# A Self-Test on Binder Substitutions Against a Paracoccus Protein

The target is the phenylacetic acid degradation protein from Paracoccus.

Target sequence: MGIRILHADRDAVAATMPAVEGLSNRNGVLHGGAIMGLADHVGGTAATINLGPGQATTTLESKTNFLRPIRIGDTAHARCVALHRGRTAMIWQTTITRDDGKVAAIVTQTQMILEWRDGG

Starting binder sequence, the first parent: GRERDRRIARVLAEAFEVVMERLMESDDLDPQDPSTRLILTNSKGERKRIPLRAFYAHYALSQAGLLGLEIDEDLAEALLDIDPSRVEIEQ

Predicted structure:
Amino acid sequence: MGIRILHADRDAVAATMPAVEGLSNRNGVLHGGAIMGLADHVGGTAATINLGPGQATTTLESKTNFLRPIRIGDTAHARCVALHRGRTAMIWQTTITRDDGKVAAIVTQTQMILEWRDGG
Amino acid sequence: GRERDRRIARVLAEAFEVVMERLMESDDLDPQDPSTRLILTNSKGERKRIPLRAFYAHYALSQAGLLGLEIDEDLAEALLDIDPSRVEIEQ
Repeated sequence: MGIRILHADRDAVAATMPAVEGLSNRNGVLHGGAIMGLADHVGGTAATINLGPGQATTTLESKTNFLRPIRIGDTAHARCVALHRGRTAMIWQTTITRDDGKVAAIVTQTQMILEWRDGG
Repeated sequence: GRERDRRIARVLAEAFEVVMERLMESDDLDPQDPSTRLILTNSKGERKRIPLRAFYAHYALSQAGLLGLEIDEDLAEALLDIDPSRVEIEQ
């Protein structure tokens, strides 16, 4: 998918994904599945960075709002930030923007915090 | 309890539609800008400003069924007495 991480820390993950022909739907637009995959990658990265010893995470829910198309030849720019870092769950929001700066999609992911159990 | 959480979830969902409409209409709104506020107006016309990020967080918690575990109680009280169709975004 050509995902390139530009920045990753506990508060934010930024990445790019070129909208290449292999990721197109039949209308010359970046496929919604590719957008969701980009968001899953950056959201999973952000959640993993925020785990403590003996913790794991799993995605409980992911919701994508598609607002504007991204044409083949453009680049999808993802920025994932924490909306909530709680005791049992984290909420990560990824905004996907086009080269012109306009928001194409907003992805909101609920990541559950699980305690790792030895032998279990 | 659960009825309170369902009422809050309904308010959040209705307000979310207004937020999505504004994001579709505006080329310049950045939902991740920490200075962006959602304005809530109660039945008395009183206005409360919250970060748009906090609204999104509570909306996501409501969709996941986690409101009862992780909700900000001050925000919860505000949401119980607003018209969600009147929410506004302030940058």

Structures and outcomes alike are computed, not measured: they are in silico predictions of binding, drawn from a model's own reading of the interface.

## Step 1: Q32I and Q63R

Problem: Had the binder carried Q32I in a loop and Q63R in helix 2, would it be predicted to hold onto the target more firmly?

Solution: No, less firmly, by prediction; the parent stays. In the parent, the Q32 side chain hydrogen-bonds to the backbone of the target's R79 and Q93 and to T95, and it also packs against V81 and T95. Q63 only grazes the target's E61. The model settles on no reliable pose for the new pair. Isoleucine cannot hydrogen-bond through its side chain, which may be the cost, but the two substitutions are not separated.

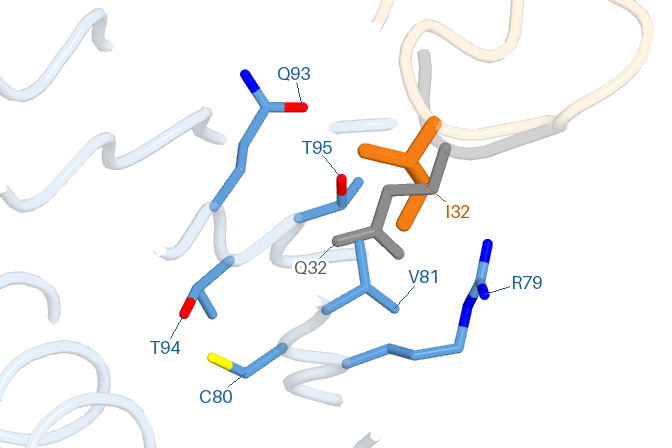
Close-up of Q32I, with the old side chain in gray, the new one in orange and the target's R79, C80, V81, Q93, T94 and T95 in blue. These views use one predicted model apiece and draw its polar contacts as dashes; only those that persist from model to model count as bonds in the text.

## Step 2: L61M

Problem: I'd be much obliged if you could tell me whether L61M, in helix 2, improves the predicted affinity of this binder for the target.

Solution: No, the predicted affinity is steady, and the parent stays. L61 packs against the target's H84 and I91, and M61 does the same. The one recorded loss is elsewhere: the binder's E70 no longer hydrogen-bonds to the backbone of A89. Leucine and methionine are both greasy and similar in size, which probably explains the small effect.

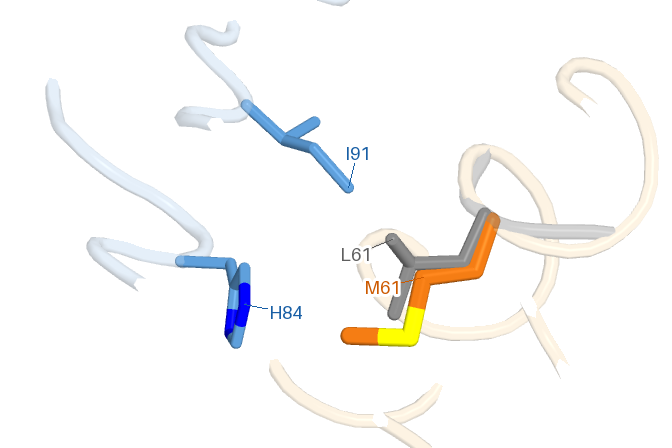
Close-up of L61M, with the target's H84 and I91.

## Step 3: L29S and Y56R

Problem: I was wondering whether you might tell me if the L29S change, in a loop, together with Y56R, in helix 2, makes this a weaker predicted binder of the target.

Solution: Yes, a weaker binder, as modelled; the parent stays. Y56 packs against the target's L83 and I106, while L29 makes only slight contact with V103. With both replaced, the predicted pose is too uncertain to read contacts from. A charged arginine is likely a poor match for greasy L83 and I106, though L29S may share the blame.

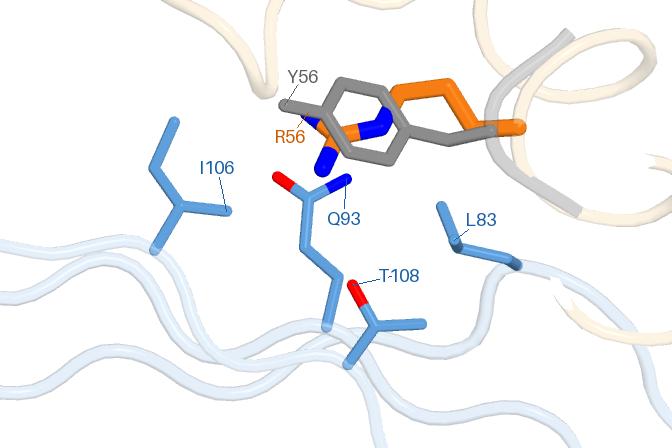
Close-up of Y56R, with the target's L83, Q93, I106 and T108.

## Step 4: Q32G

Problem: After Q32G, in the loop, how well is this binder expected to bind?

Solution: Probably better than before, so Q32G is carried forward into the new parent. The side-chain hydrogen bonds and packing of Q32 disappear, leaving G32 with a backbone hydrogen bond to the target's Q93. Nearby, the binder's D27 gives up its salt bridge with R68 but packs against that residue and gains a backbone-to-backbone hydrogen bond with V103. The binder's D30 gains a hydrogen bond to T95. Losing the side chain may free the loop to make these contacts, but they do not clearly account for the gain.

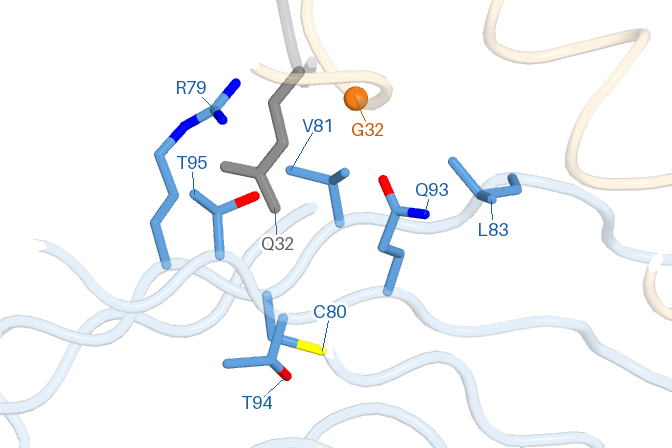
Close-up of Q32G, with the target's R79, C80, V81, L83, Q93, T94 and T95.

## Step 5: A60V and E70M

Problem: Had the binder carried A60V in helix 2 and E70M in a loop, would it be predicted to hold onto the target more firmly?

Solution: No, much less firmly, by prediction; the parent stays. A60 packs against the target's I91. The E70 side chain packs on H84 and hydrogen-bonds to H84, to T88 and to the backbone of T88. No trustworthy pose emerges for the double change. Methionine cannot replace the hydrogen bonds of glutamate, a plausible reason, but the added bulk of V60 could matter too.

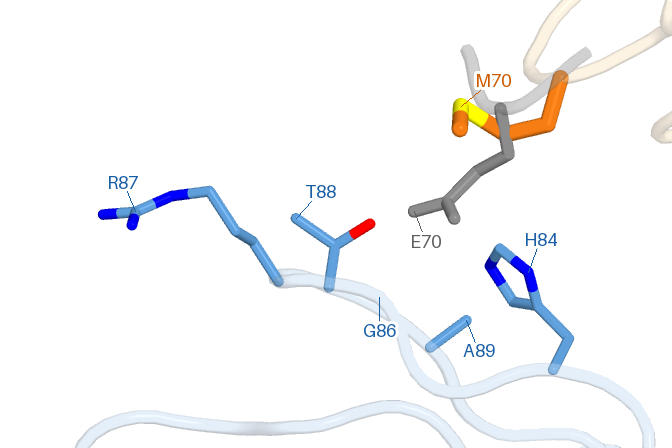
Close-up of E70M, with the target's H84, G86, R87, T88 and A89.

## Step 6: Y59V

Problem: I'd be much obliged if you could tell me whether Y59V, in helix 2, improves the predicted affinity of this binder for the target.

Solution: No, the predicted affinity drops, and the parent stays. Y59 hydrogen-bonds to the target's K63. The model offers no dependable pose with V59, so its contacts cannot be listed. Valine has no polar group in its side chain, so losing that hydrogen bond is the likely cost.

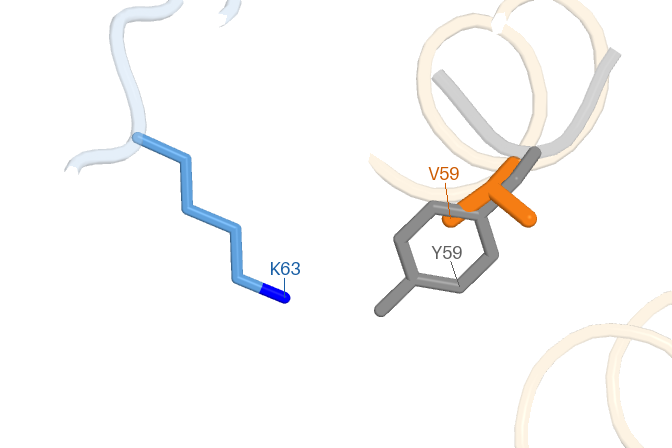
Close-up of Y59V, with the target's K63.

## Step 7: Y56W

Problem: I was wondering whether you might tell me if the Y56W change, in helix 2, makes this a weaker predicted binder of the target.

Solution: Not weaker; stronger, in fact, as modelled, so Y56W is carried forward. In this parent, Y56 packs against the target's L83. W56 keeps that contact, adds packing on I106 and forms a hydrogen bond to T108. The larger aromatic side chain probably covers more of this greasy patch while still offering a polar group.

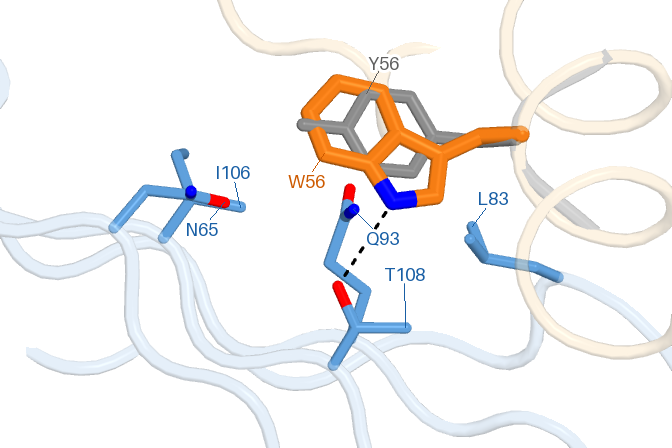
Close-up of Y56W, with the target's N65, L83, Q93, I106 and T108.

## Step 8: S35G

Problem: After S35G, in a loop, how well is this binder expected to bind?

Solution: Probably about as well as before, and the parent stays. Neither S35 nor G35 keeps any lasting contact with the target. A small residue replaces another small one away from the interface, so little change is to be expected.

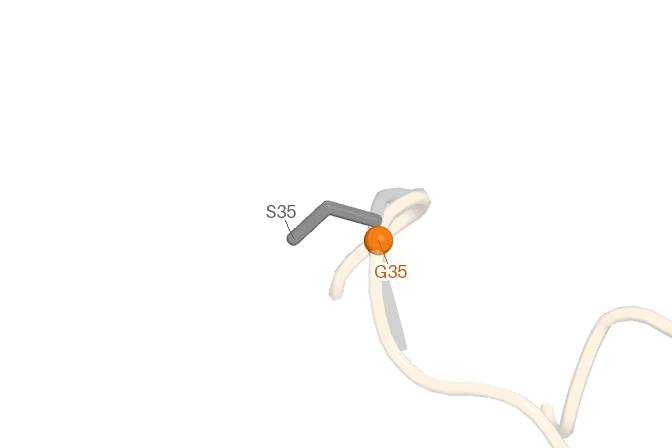
Close-up of S35G, where no target residue is close enough to be drawn.

## Step 9: W56Q

Problem: Had the binder carried W56Q in helix 2, would it be predicted to hold onto the target more firmly?

Solution: No, much less firmly, by prediction; the parent stays. W56 packs against the target's L83 and I106 and hydrogen-bonds to T108. With Q56, the model finds no pose it can stand behind. Glutamine is polar but lacks the broad aromatic surface, which suggests that the packing matters here.

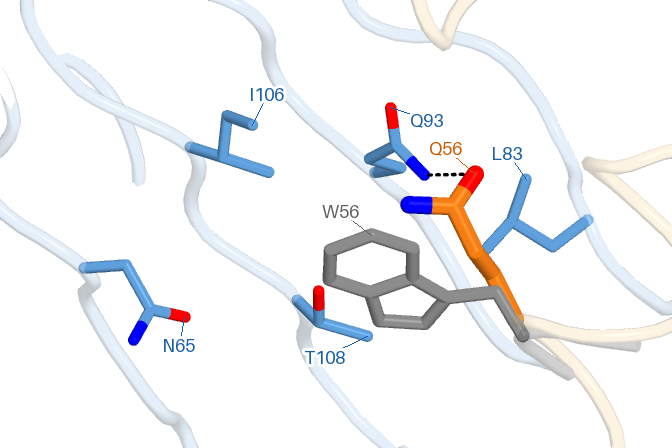
Close-up of W56Q, with the target's N65, L83, Q93, I106 and T108.

## Step 10: V19F

Problem: I'd be much obliged if you could tell me whether V19F, in helix 1, improves the predicted affinity of this binder for the target.

Solution: No, the predicted affinity drops, and the parent stays. Neither V19 nor F19 has a lasting contact with the target, so any effect is indirect. Elsewhere, the binder's L23 gains packing on L67, W56 gains packing on Q93, and D27 gains a backbone hydrogen bond to K102. But D27 also loses its salt bridge and packing with K102, and its backbone-to-backbone hydrogen bond with V103. The lost charge pairing may outweigh the gains.

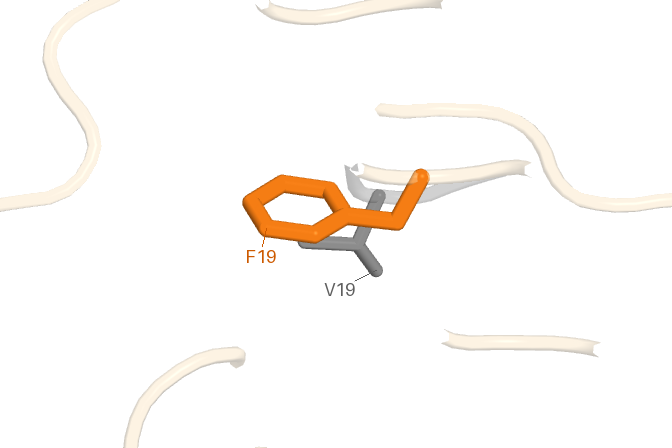
Close-up of V19F, where no target residue is close enough to be drawn.

## Step 11: G32Q and L69E

Problem: I was wondering whether you might tell me if the G32Q change, together with L69E, both in loops, makes this a weaker predicted binder of the target.

Solution: Not weaker; stronger, in fact, as modelled, so both are carried forward and Q32 returns. Its side chain again hydrogen-bonds to T95 and to the backbone of the target's R79 and Q93, and packs on V81 and T95. L69 has no lasting contact, and E69 merely grazes T88. The binder's D27 regains a salt bridge with R68 but loses its backbone link to V103, while D30 loses its contacts with T95. The restored hydrogen bonds may help, yet Q32G also ranks better in its own step, so the contacts leave the preference at 32 unsettled and the share of L69E unknown.

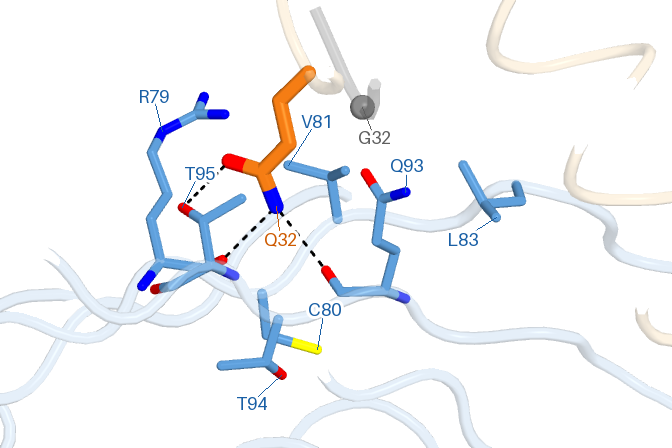
Close-up of G32Q, with the target's R79, C80, V81, L83, Q93, T94 and T95.

## Step 12: M20L and D27W

Problem: After M20L, in helix 1, and D27W, in a loop, how well is this binder expected to bind?

Solution: Probably much less well than before, and the parent stays. D27 forms salt bridges with the target's R68 and K102 and packs on K102; W27 keeps only the packing. M20 packs against N65 and L67, and L20 retains just N65. Replacing a negative charge beside two positive ones is a likely cost, though M20L may contribute.

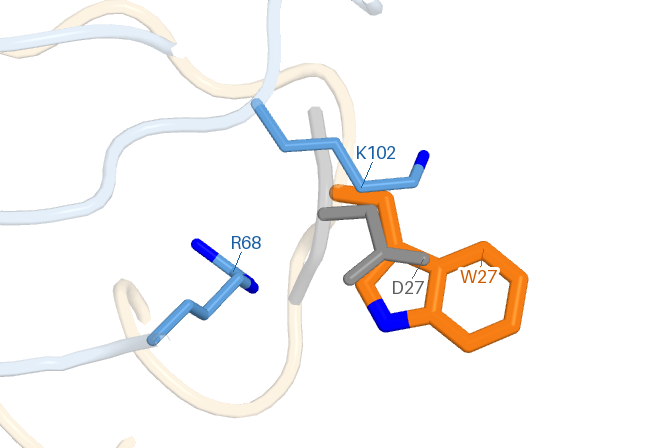
Close-up of D27W, with the target's R68 and K102.

## Step 13: S26W

Problem: Had the binder carried S26W in the loop after helix 1, would it be predicted to hold onto the target more firmly?

Solution: No, much less firmly, by prediction; the parent stays. The backbone of S26 hydrogen-bonds to the target's R68, and W26 has no lasting contact. The binder's L23 also loses its backbone hydrogen bond to R68, M20 loses packing on N65, and M24 trades packing on L67 for N65. P31 gains packing on Q93. Tryptophan is far larger than serine, so it may simply not fit here.

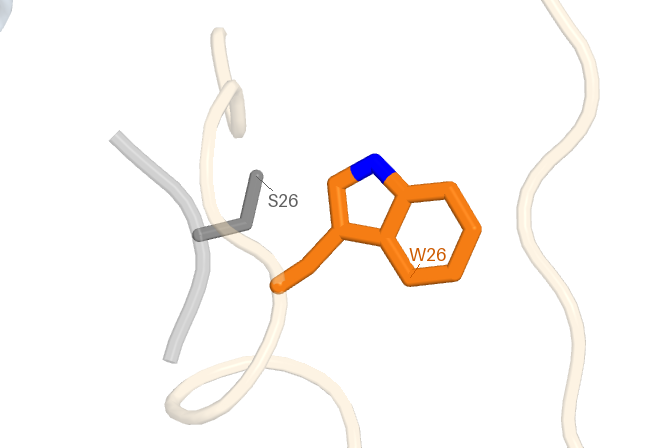
Close-up of S26W, with the old binder laid onto the new pose and no target residue close enough to be drawn.

## Step 14: P31K

Problem: I'd be much obliged if you could tell me whether P31K, in the loop, improves the predicted affinity of this binder for the target.

Solution: No, the predicted affinity drops sharply, and the parent stays. P31 packs against the target's T95 and I106, whereas K31 packs on V103 instead. The backbone hydrogen bonds from the binder's L23 and S26 to R68 vanish, as does E70's packing on H84. A long, charged lysine is probably a poor substitute for compact, greasy proline beside I106.

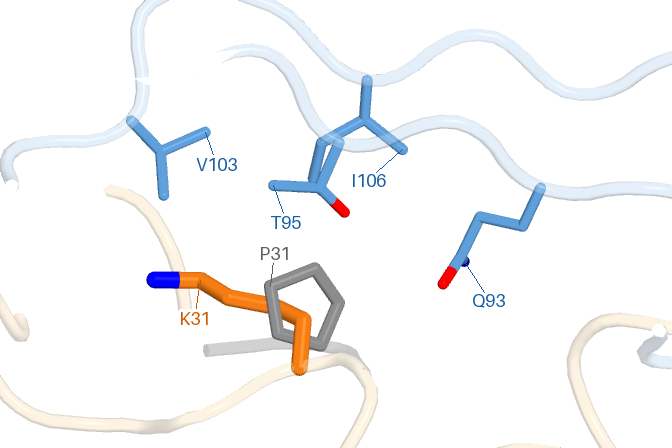
Close-up of P31K, with the target's Q93, T95, V103 and I106.

## Step 15: Q32M and L66G

Problem: I was wondering whether you might tell me if the Q32M change, together with L66G, both in loops, makes this a weaker predicted binder of the target.

Solution: Yes, a much weaker binder, as modelled; the parent stays. Q32 has the hydrogen bonds and packing regained in Step 11, and L66 lightly touches the target's A89, T110 and M112. The changed binder yields no pose clear enough to interpret. Methionine cannot replace glutamine's hydrogen bonds, and glycine removes the greasy side chain at 66; either could be the cause.

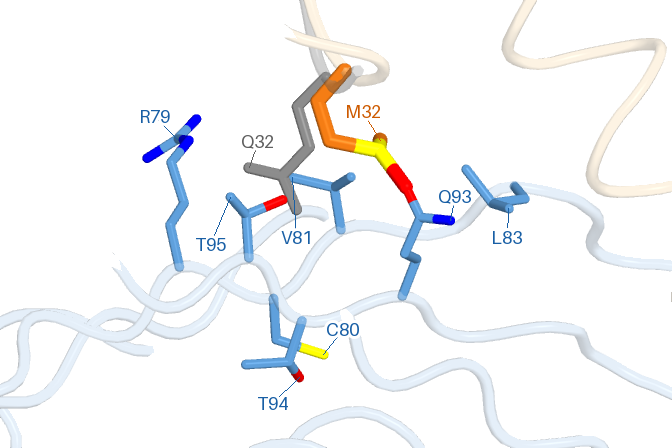
Close-up of Q32M, with the target's R79, C80, V81, L83, Q93, T94 and T95.

## Step 16: F16Q

Problem: After F16Q, in helix 1, how well is this binder expected to bind?

Solution: Probably less well than before, and the parent stays. F16 packs against the target's N65, and Q16 has no lasting contact. The loss of a large aromatic surface is the likely reason.

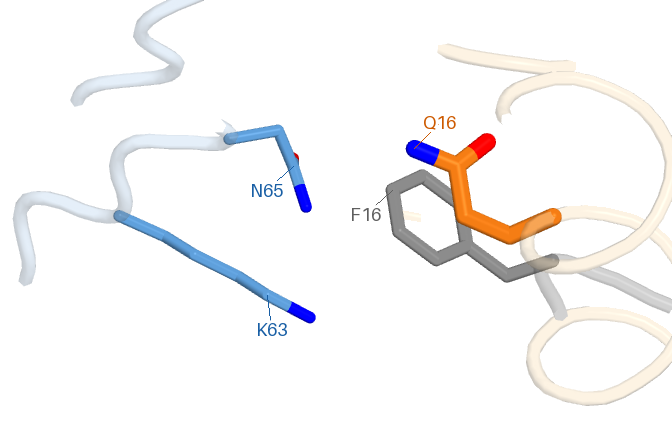
Close-up of F16Q, with the target's K63 and N65.

## Step 17: F16I and L66Y

Problem: Had the binder carried F16I in helix 1 and L66Y in a loop, would it be predicted to hold onto the target more firmly?

Solution: No, less firmly, by prediction; the parent stays. I16 loses the packing that F16 has on the target's N65. Y66, by contrast, packs on L60, A89 and M112, where L66 has only light contacts. The smaller, non-aromatic isoleucine may not reach N65, but the pair does not show which substitution does the harm.

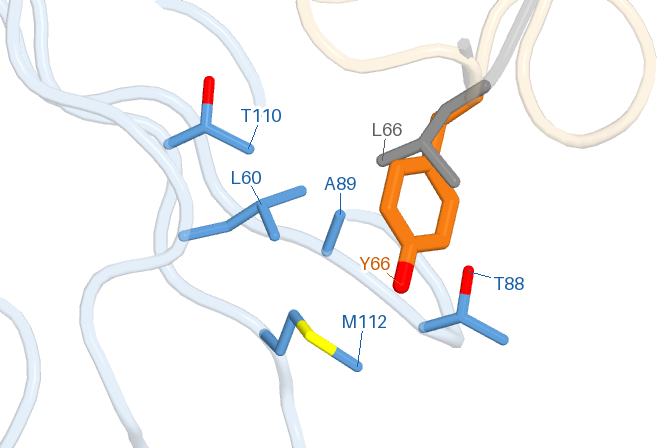
Close-up of L66Y, with the target's L60, T88, A89, T110 and M112.

## Step 18: L23F and A64K

Problem: I'd be much obliged if you could tell me whether L23F, in helix 1, and A64K, in helix 2, improve the predicted affinity of this binder for the target.

Solution: Yes, the predicted affinity improves, so both are carried forward. F23 keeps the backbone hydrogen bond to the target's R68 and adds packing on I106. A64 packs on T110; K64 instead packs on L60 and E61 and forms a salt bridge with E61. The binder's D27 loses its salt bridge with R68, and E70 its hydrogen bond to T88. Lysine's positive charge suits the negative E61, and phenylalanine offers more greasy surface, but the credit cannot be divided.

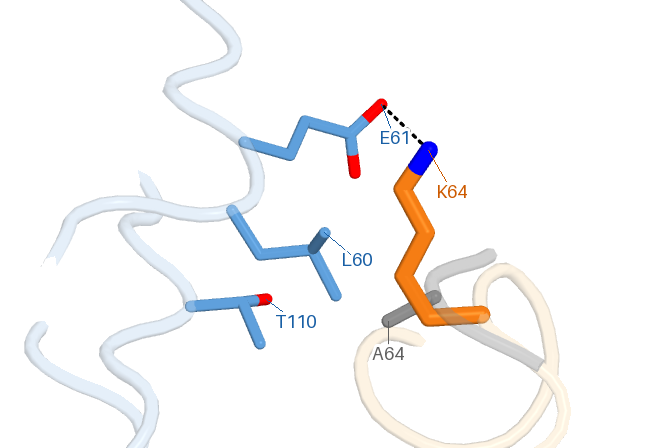
Close-up of A64K, with the target's L60, E61 and T110.

## Step 19: P31F

Problem: I was wondering whether you might tell me if the P31F change, in the loop, makes this a weaker predicted binder of the target.

Solution: Yes, a much weaker binder, as modelled; the parent stays. F31 keeps P31's packing on the target's I106 but loses T95. The binder's F23 loses its own packing on I106, and M24 its backbone hydrogen bond to R68. D27 regains a salt bridge with R68, and R53 gains packing on V81. The bulkier F31 may crowd F23 away from I106.

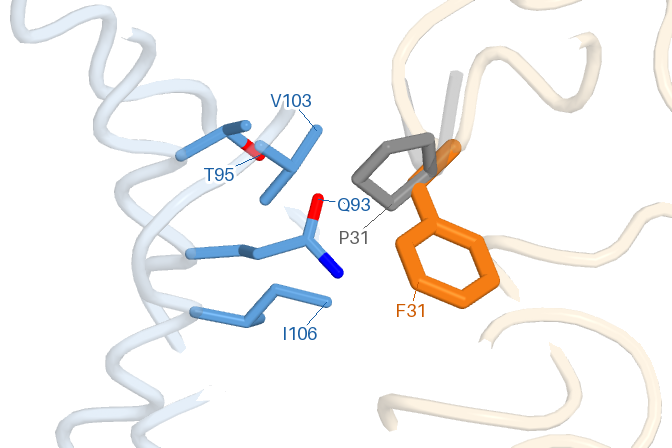
Close-up of P31F, with the target's Q93, T95, V103 and I106.

## The Best Design

The best design is the parent from Step 18. It differs from the starting binder by L23F, Y56W, A64K and L69E, with Q32 back in place, and it is predicted to bind far better than the start.

Final binder sequence: GRERDRRIARVLAEAFEVVMERFMESDDLDPQDPSTRLILTNSKGERKRIPLRAFWAHYALSQKGLLGEEIDEDLAEALLDIDPSRVEIEQ

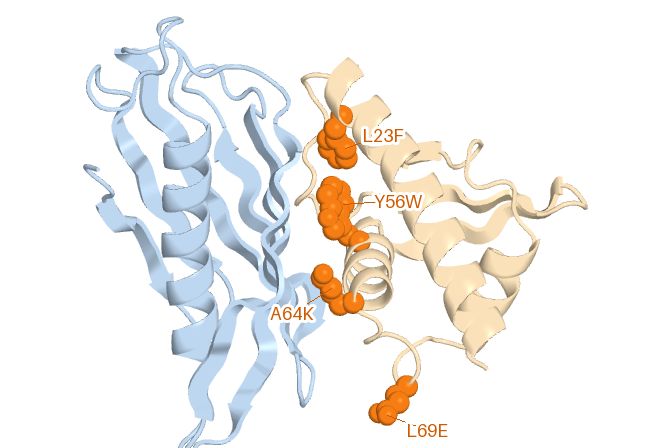
The whole final complex, with the target in pale blue, the binder in pale orange and the side chains that differ from the start as orange spheres.

## What This Target Wants From a Binder

The predictions favor a broad aromatic at 56, against the target's L83 and I106. W outranks Y, Q ranks far worse, and R also ranks worse, though alongside L29S. At 31 they favor compact proline: both charged K and bulky F cost a great deal.

At 26, small serine beats tryptophan near R68. At 59, a tyrosine that can hydrogen-bond to K63 beats valine. At 16, aromatic F is favored over Q, and probably over I, which is tried only with L66Y.

Charge should answer charge. An acidic D27 suits R68 and K102, and K64 suits E61, but D27W comes with M20L and A64K with L23F. E70 likewise appears worth keeping for its contacts with H84, although E70M is tried only with A60V.

Position 32 needs caution. Greasy I and M both appear in losing pairs, while G and Q each rank better in different parents. Positions 35 and 61 tolerate the similar residues tried. Position 19 shows that a larger side chain can hurt even without touching the target.

Overall, the predictions advise against putting charge on the greasy patch, bulk into the tight loop at 26 and 31, or purely greasy side chains where a hydrogen bond or salt bridge is already in place.